Replacing residues in a minibinder for a Sphingomonas response regulator

The starting design is a 79-residue helical minibinder, modelled against a response regulator from Sphingomonas, or possibly one domain of it.

Target sequence: MPHVLIIEDMFLFRQYLSDIATLAGAGSVALASTQDDAVASARGKAPDLILSDLKLSQGSGLAAIDAILADHGEIPVIIITGYPERCDRYVEQGRMLTKPVSPDVLLHTIRAAFASRNAAAPTMGTLGGIFGVQPVGGVQHANG

Starting binder: MSKEFVEELLKLIEKLMESEDEEEFNRYLKEILKKMSFMSEKEIKEFRRLLYSKFKKEEEMNVVVVIFYFAEREKKKRR

Co-folded model of the target and the binder:
Amino acid sequence: MPHVLIIEDMFLFRQYLSDIATLAGAGSVALASTQDDAVASARGKAPDLILSDLKLSQGSGLAAIDAILADHGEIPVIIITGYPERCDRYVEQGRMLTKPVSPDVLLHTIRAAFASRNAAAPTMGTLGGIFGVQPVGGVQHANG
Amino acid sequence: MSKEFVEELLKLIEKLMESEDEEEFNRYLKEILKKMSFMSEKEIKEFRRLLYSKFKKEEEMNVVVVIFYFAEREKKKRR
């Protein structure tokens, strides 16, 4: 079952994301409120999905994601931010949600990201490019 | 829904937004959710519109969204 890392420094929003990730089918959830804690958490157990705010009171969500991906390779990322114009990467995967984000949108986005993970790595060739929504070539049956 | 009930609930939400530690936050959230559990679906929809009209800042709107999420979760648990 997927392990989800949540990077968010506001307690209320961390609990919200955690509850929805669990409803979406996460097997475990790790919570990090700082850049350093997020990197340490991923070192202890590699996440299958990262949910991150851009702005942290201590550090940067983008910097944390950069470091985690450098260590672990490709992991799906969902950015949740009130300032989408300040995000200069991970946007092309279509995994940016603008605050305030409704529970339905968040749940659907997380479930779609889980589906993409099960379909192996997203392909860039044919109709790819949409996170977790449409595995190209039917690869998903191989992971059942 | 009485004006006094609404005013009390608004004060609790403001205190929740001002909370600096986890225990204080959880205490206010629990009280808010308990009061909202006495509201009908129509009252909840009216209150949601009231909060969206009063709170325009992104951080405030995030809190409002989360409060209603947990309120609905509590109703489903009680079935």

The binder's helix 2 rests Glu22, Phe25 and Asn26 against the target's Phe11. Its helix 4 does most of the remaining work, running from the target's loop residues Gly82, Lys99 and Pro100, across Leu12, Phe13 and Tyr16, to Asp19. Every structure and outcome here is a computed prediction, with no measured affinity behind it.

Each trial makes replacements in the binder and is compared with the template, the best design so far.

1. N26V and N62I come together. Asn26 lies against the target's Phe11, and Asn62 against its Lys99 and Pro100. Is the pair tolerated without loss of predicted affinity?

Prediction: Yes, and affinity even improves greatly, so this becomes the template. Val26 stays on Phe11, Ile62 meets Met10, Phe13 and Lys99, and the binder's Val65 gains Tyr16 and Pro100. Nonpolar side chains probably suit these greasy surfaces better than amides, though neither replacement can be credited alone.

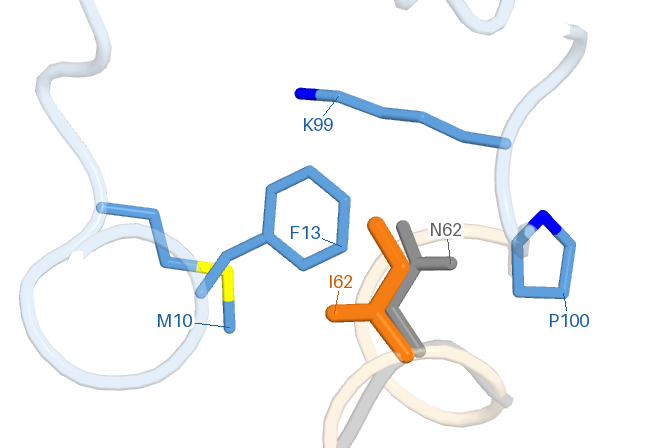
N62I near target Met10, Phe13, Lys99 and Pro100, with the old binder laid onto the new pose; the old side chain is gray, the new one orange and target residues blue. In every panel, a dashed line is a polar contact in that particular model; the description keeps to bonds found in a majority of the models.

2. E58K reverses a charge on helix 4, where Glu58 only grazes the target's Gly82 and Lys99. Does it compromise modelled binding relative to the template?

Prediction: Yes, severely. Lys58 hydrogen-bonds to the Gly82 backbone, but the pose shifts and the binder's Val65 leaves Tyr16. A positive charge may sit poorly so near the target's Lys99.

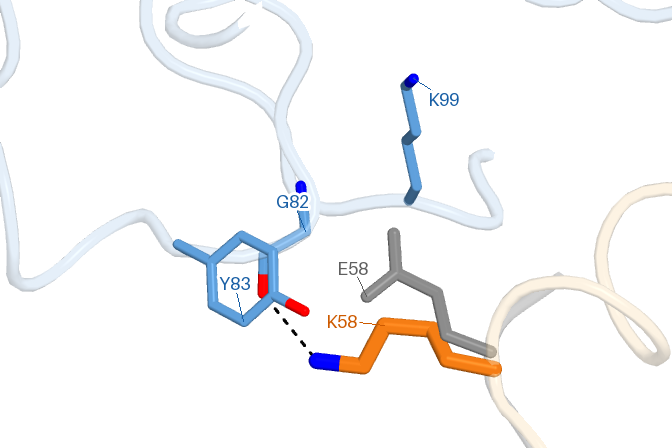
E58K beside target Gly82, Tyr83 and Lys99.

3. E58Q swaps the same glutamate, in faint contact with the target's Gly82 and Lys99, for an amide. What is its impact on computed binding strength?

Prediction: Binding strength increases, and Gln58 joins the template. It packs against Gly82 and hydrogen-bonds to the backbone of both Gly82 and Lys99. An amide can donate and accept hydrogen bonds without carrying a charge, which likely suits these loops.

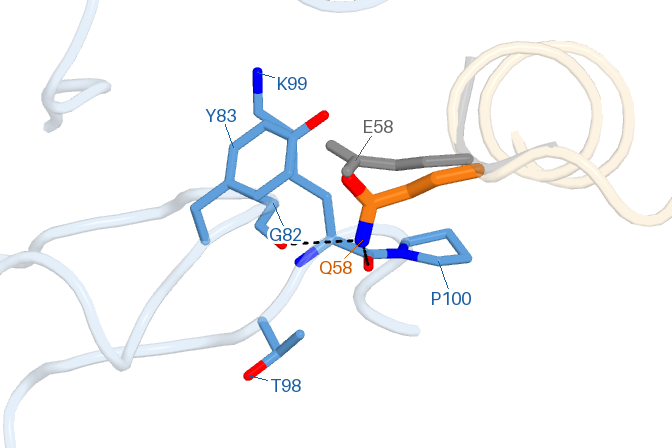
E58Q with target Gly82, Tyr83, Thr98, Lys99 and Pro100.

4. E59L puts leucine in place of Glu59, which just brushes the target's Met10. Is this variant predicted to be the better binder?

Prediction: No, it is far worse, and the model cannot place it reliably on the target. So faint an original contact does not explain the loss.

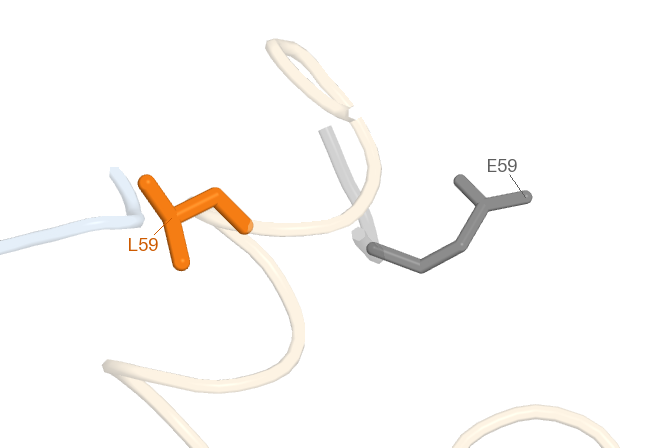
E59L, with the variant laid onto the earlier design's pose and no target residue near enough to draw.

5. Q58E and V66L are combined. Gln58 bonds to the target's backbone at Gly82 and Lys99, while Val66 sits among Leu12, Phe13 and Tyr16. Is expected binding worse or better?

Prediction: Much worse. Glu58 holds no lasting contact. Leu66 keeps valine's partners, but the binder's Ile62 loses Pro100 and its Val65 loses Tyr16, despite new packing elsewhere on Leu12. Giving up glutamine presumably costs something, and leucine's bulk may add to it.

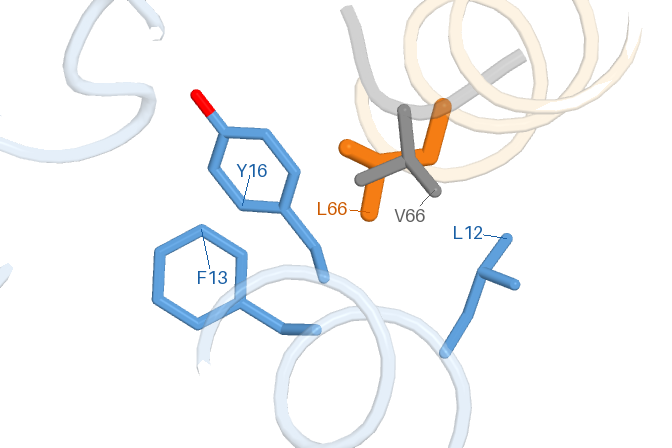
V66L among target Leu12, Phe13 and Tyr16.

6. F70M removes a ring that lies across the target's Gln15, Tyr16 and Asp19. Is it tolerated without loss of predicted affinity?

Prediction: No, affinity falls sharply. Met70 touches Leu12 instead of those residues, and the binder's Val65 parts from Tyr16. A flexible chain apparently cannot cover this stretch of target helix as a broad, flat ring does.

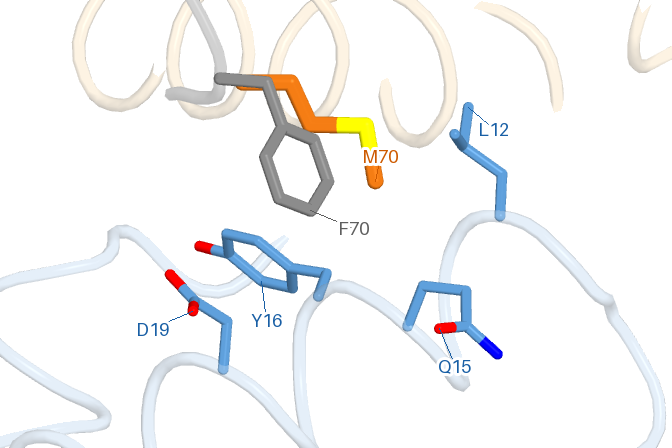
F70M against target Leu12, Gln15, Tyr16 and Asp19.

7. Q58T shortens the side chain that hydrogen-bonds to the target's Gly82 and Lys99. Does it compromise modelled binding?

Prediction: Yes, it does. Thr58 rests against Lys99 but makes neither backbone bond. Being polar and neutral seems insufficient here without glutamine's reach.

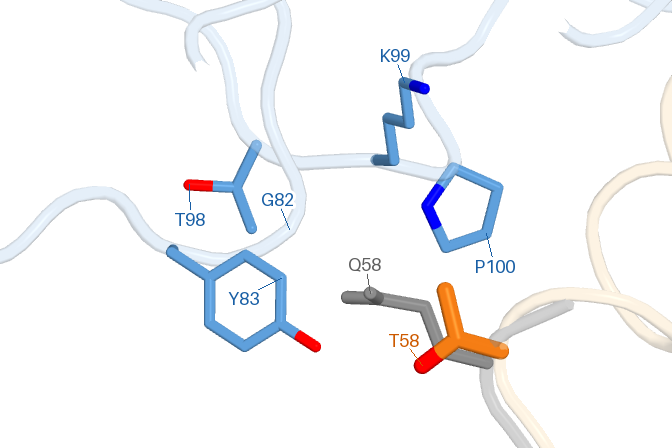
Q58T near target Gly82, Tyr83, Thr98, Lys99 and Pro100.

8. V65Y introduces a ring where Val65 fits against the target's Tyr16 and Pro100. What does it do to computed binding strength?

Prediction: Binding strength decreases. Tyr65 keeps both partners and adds Pro103, and other binder residues pick up Met10 and Leu12. However, Gln58 loses its bond to Lys99 and Met61 comes off Pro100. The ring may prop that end of helix 4 away from the target loop.

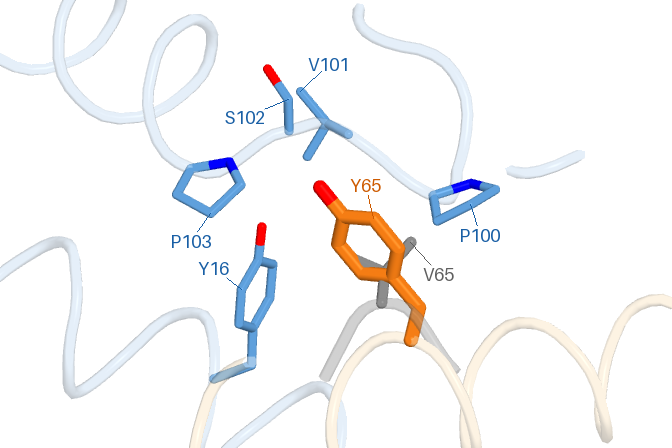
V65Y with target Tyr16, Pro100, Val101, Ser102 and Pro103.

9. V63S and V66L replace two valines. Both touch the target's Leu12, and Val66 also meets Phe13 and Tyr16. Is this variant predicted to bind better?

Prediction: No, far worse. Ser63 only skims Met10, which Leu66 adds to its contacts. The binder's Leu29 and Phe70 gain Leu12, but Val65 loses Tyr16, Phe70 loses Asp19 and Arg73 loses Leu23. As in trial 5, leucine may disturb the seating of helix 4, although serine's loss of nonpolar packing could matter as much.

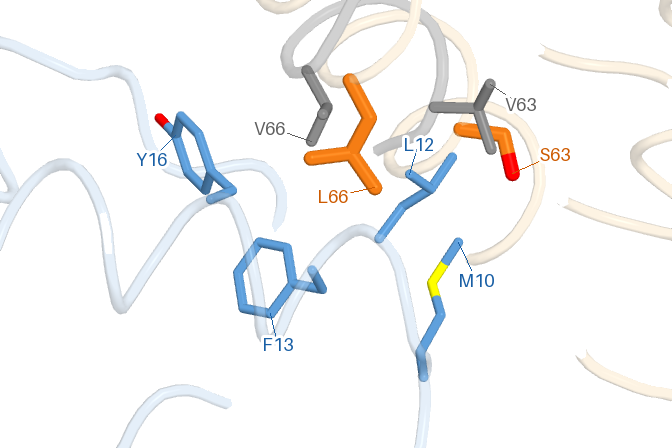
V66L and V63S beside target Met10, Leu12, Phe13 and Tyr16.

10. F25Y and R73H alter both main helices. Phe25 touches the target's Phe11, while Arg73 forms a salt bridge with Asp19 and leans on Leu23. Is expected binding worse or better?

Prediction: Far worse, with no dependable pose. Histidine is shorter than arginine and mostly uncharged, so a lost salt bridge is plausible, but the tyrosine's part cannot be separated.

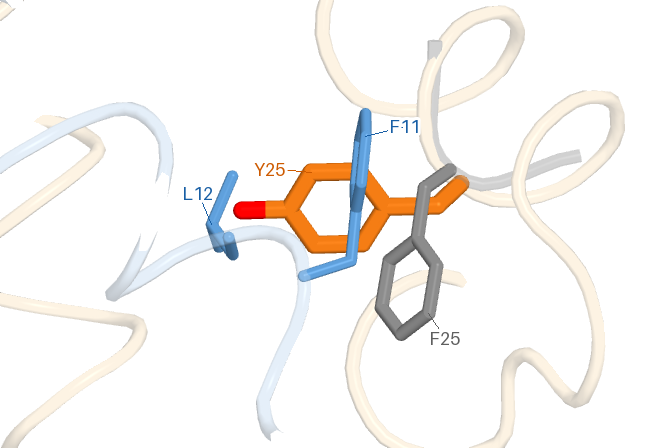
F25Y near target Phe11 and Leu12, with the variant laid onto the earlier design's pose.

11. F25R and V26I change neighbours on helix 2 that both rest on the target's Phe11. Are they tolerated without loss of predicted affinity?

Prediction: Yes, affinity is about unchanged, and the template stays as it is. Arg25 hardly reaches Phe11, while Ile26 maintains the contact. Either this patch is forgiving or the two effects cancel.

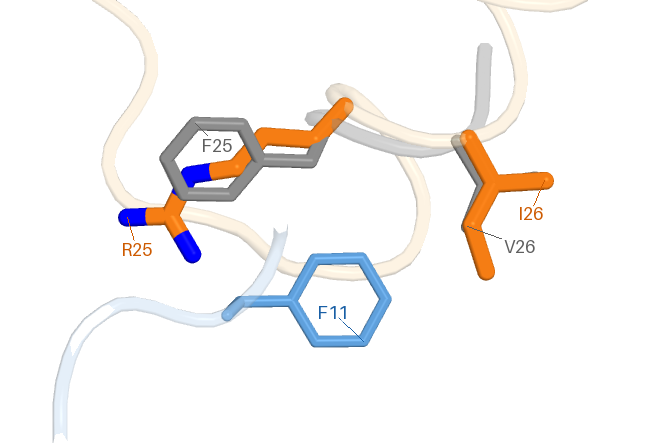
F25R and V26I next to target Phe11.

12. M61V and R73L are paired. Met61 lies on the target's Pro100, and Arg73 engages Asp19 and Leu23. Do they compromise modelled binding?

Prediction: Yes, badly. Val61 still touches Pro100, but Leu73 cannot form a salt bridge and only grazes Asp19. The binder's Val65 and Phe70 also lose Tyr16 and Gln15, respectively. Together with trial 10, this suggests that the arginine matters, though neither trial isolates it.

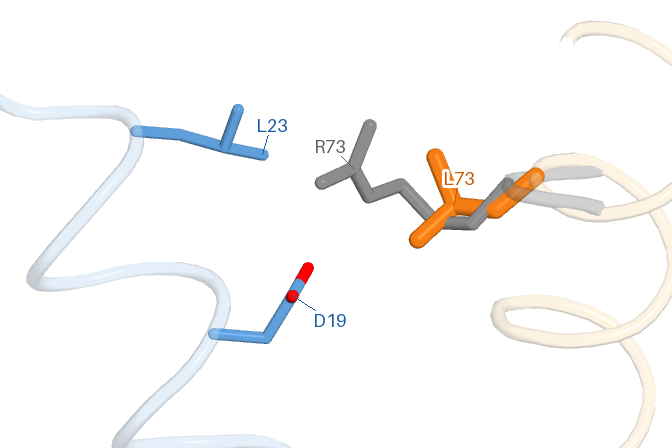
R73L beside target Asp19 and Leu23.

13. F25H offers a smaller, more polar ring where Phe25 meets the target's Phe11. How does computed binding strength respond?

Prediction: It increases, and His25 is carried into the template. The histidine contacts both Phe11 and Leu12. A compact ring may settle more easily here, but the starting design's phenylalanine touched both too, so contacts explain the gain only partly.

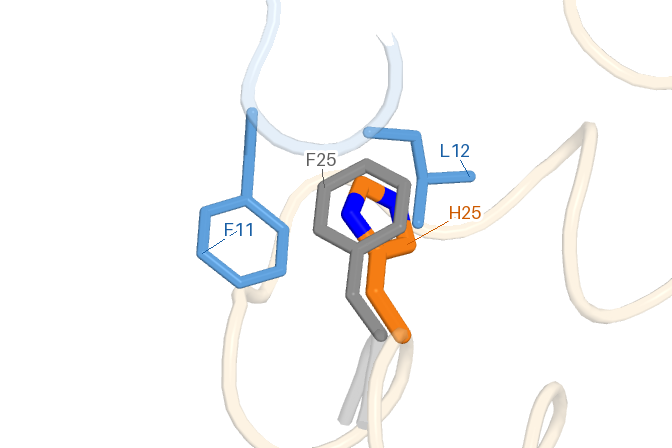
F25H with target Phe11 and Leu12.

14. E22Y replaces Glu22, which in the template lies against the target's Phe11 and forms a salt bridge with Arg14. Is this variant predicted to be the better binder?

Prediction: No, it is worse. Tyr22 retains Phe11, but the salt bridge is gone and the binder's His25 slips off Leu12. Aromatic packing apparently does not make up for the charge pair.

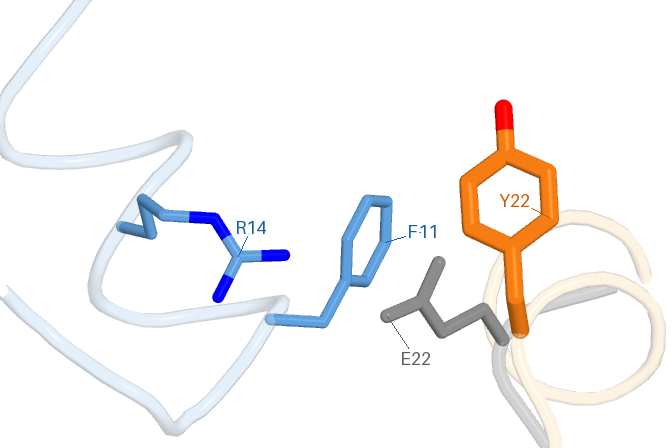
E22Y near target Phe11 and Arg14.

15. Y69W and F70H exchange adjacent rings. Tyr69 contacts the target's Tyr16, Ile20 and Pro103 and hydrogen-bonds to Asp19, while Phe70 covers Gln15, Tyr16 and Asp19. Is expected binding worse or better?

Prediction: Worse. Trp69 keeps all of tyrosine's interactions and adds Leu23, but His70 scarcely touches Asp19. The binder's Val66 also loses Phe13, and Arg73 its salt bridge. Given trial 6, removing Phe70 is a likely cause, though tryptophan's size may contribute.

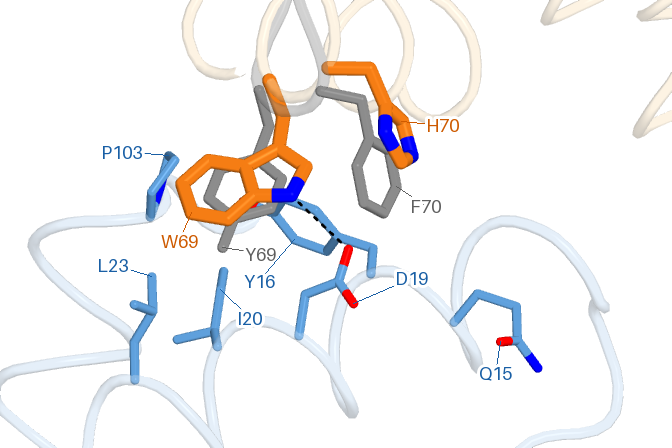
Y69W and F70H among target Gln15, Tyr16, Asp19, Ile20, Leu23 and Pro103.

16. V26A trims the valine that sits on the target's Phe11. Is it tolerated without loss of predicted affinity?

Prediction: Yes, affinity is essentially the same, and the template keeps valine. Ala26 still meets Phe11, and the binder's Leu29 gains Leu12. As trial 11 also suggests, the size of this nonpolar side chain seems to matter little.

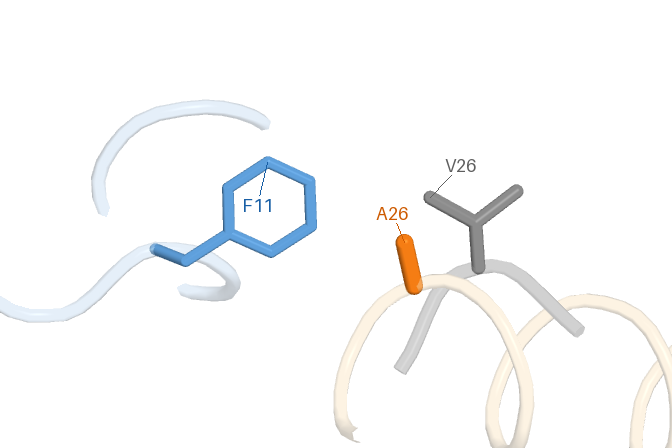
V26A against target Phe11.

17. E22R reverses the charge of Glu22, which touches the target's Phe11 and pairs with Arg14. Does it compromise modelled binding?

Prediction: Yes, binding weakens. Arg22 still lies on Phe11 but cannot pair with another positive residue. Tyrosine and arginine both keep the packing and lose the salt bridge, which points to the negative charge as the useful feature.

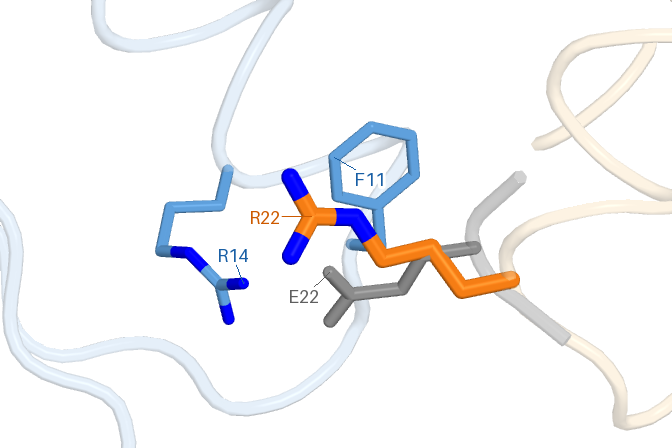
E22R with target Phe11 and Arg14.

18. Y69K puts lysine in place of the ring that spans the target's Tyr16, Ile20 and Pro103 and hydrogen-bonds to Asp19. What is the impact on computed binding strength?

Prediction: It drops steeply, and no trustworthy pose emerges. Lysine could in principle pair with Asp19, but its slender, charged chain is probably a poor substitute for a ring on this largely hydrophobic patch.

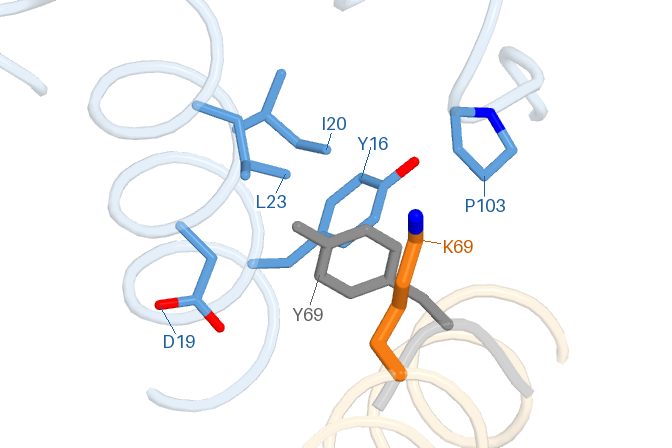
Y69K near target Tyr16, Asp19, Ile20, Leu23 and Pro103.

The best design overall comes from trial 13 and carries F25H, N26V, E58Q and N62I. It is predicted to bind far better than the starting design, with a confidently modelled interface.

Final binder: MSKEFVEELLKLIEKLMESEDEEEHVRYLKEILKKMSFMSEKEIKEFRRLLYSKFKKQEEMIVVVVIFYFAEREKKKRR

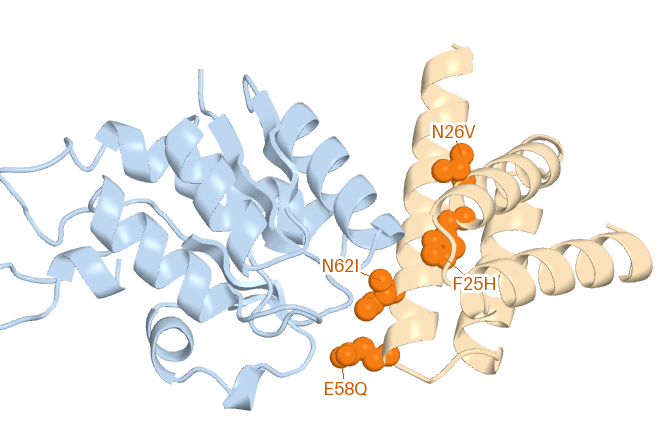
The whole final complex, with the target pale blue, the binder pale orange and side chains that differ from the start as orange spheres.

For this target, the predictions favor a binder whose helix 4 lays closely fitted nonpolar side chains over the target's Met10, Leu12, Phe13, Tyr16 and Pro100. The best design uses Met61, Ile62 and valines at 63, 65 and 66. Extra bulk is disfavored at 65 and possibly at 66, where leucine appears only alongside other replacements. Further along, the predictions favor the binder's Tyr69 and Phe70 as broad rings on the surface around the target's Tyr16.

Around that core, they favor specific polar partners: Gln58 for the target's backbone at Gly82 and Lys99, Glu22 for its Arg14, and probably Arg73 for its Asp19. The target's Phe11 is best met by histidine at binder position 25, with a nonpolar residue of modest size at 26.

The choices to avoid in the binder are a charged or short side chain at 58, leucine at 59, flexible chains in place of the rings at 69 and 70, and loss of the negative charge at 22. A replacement that gains a contact of its own can still be predicted to bind worse when its neighbours lose theirs.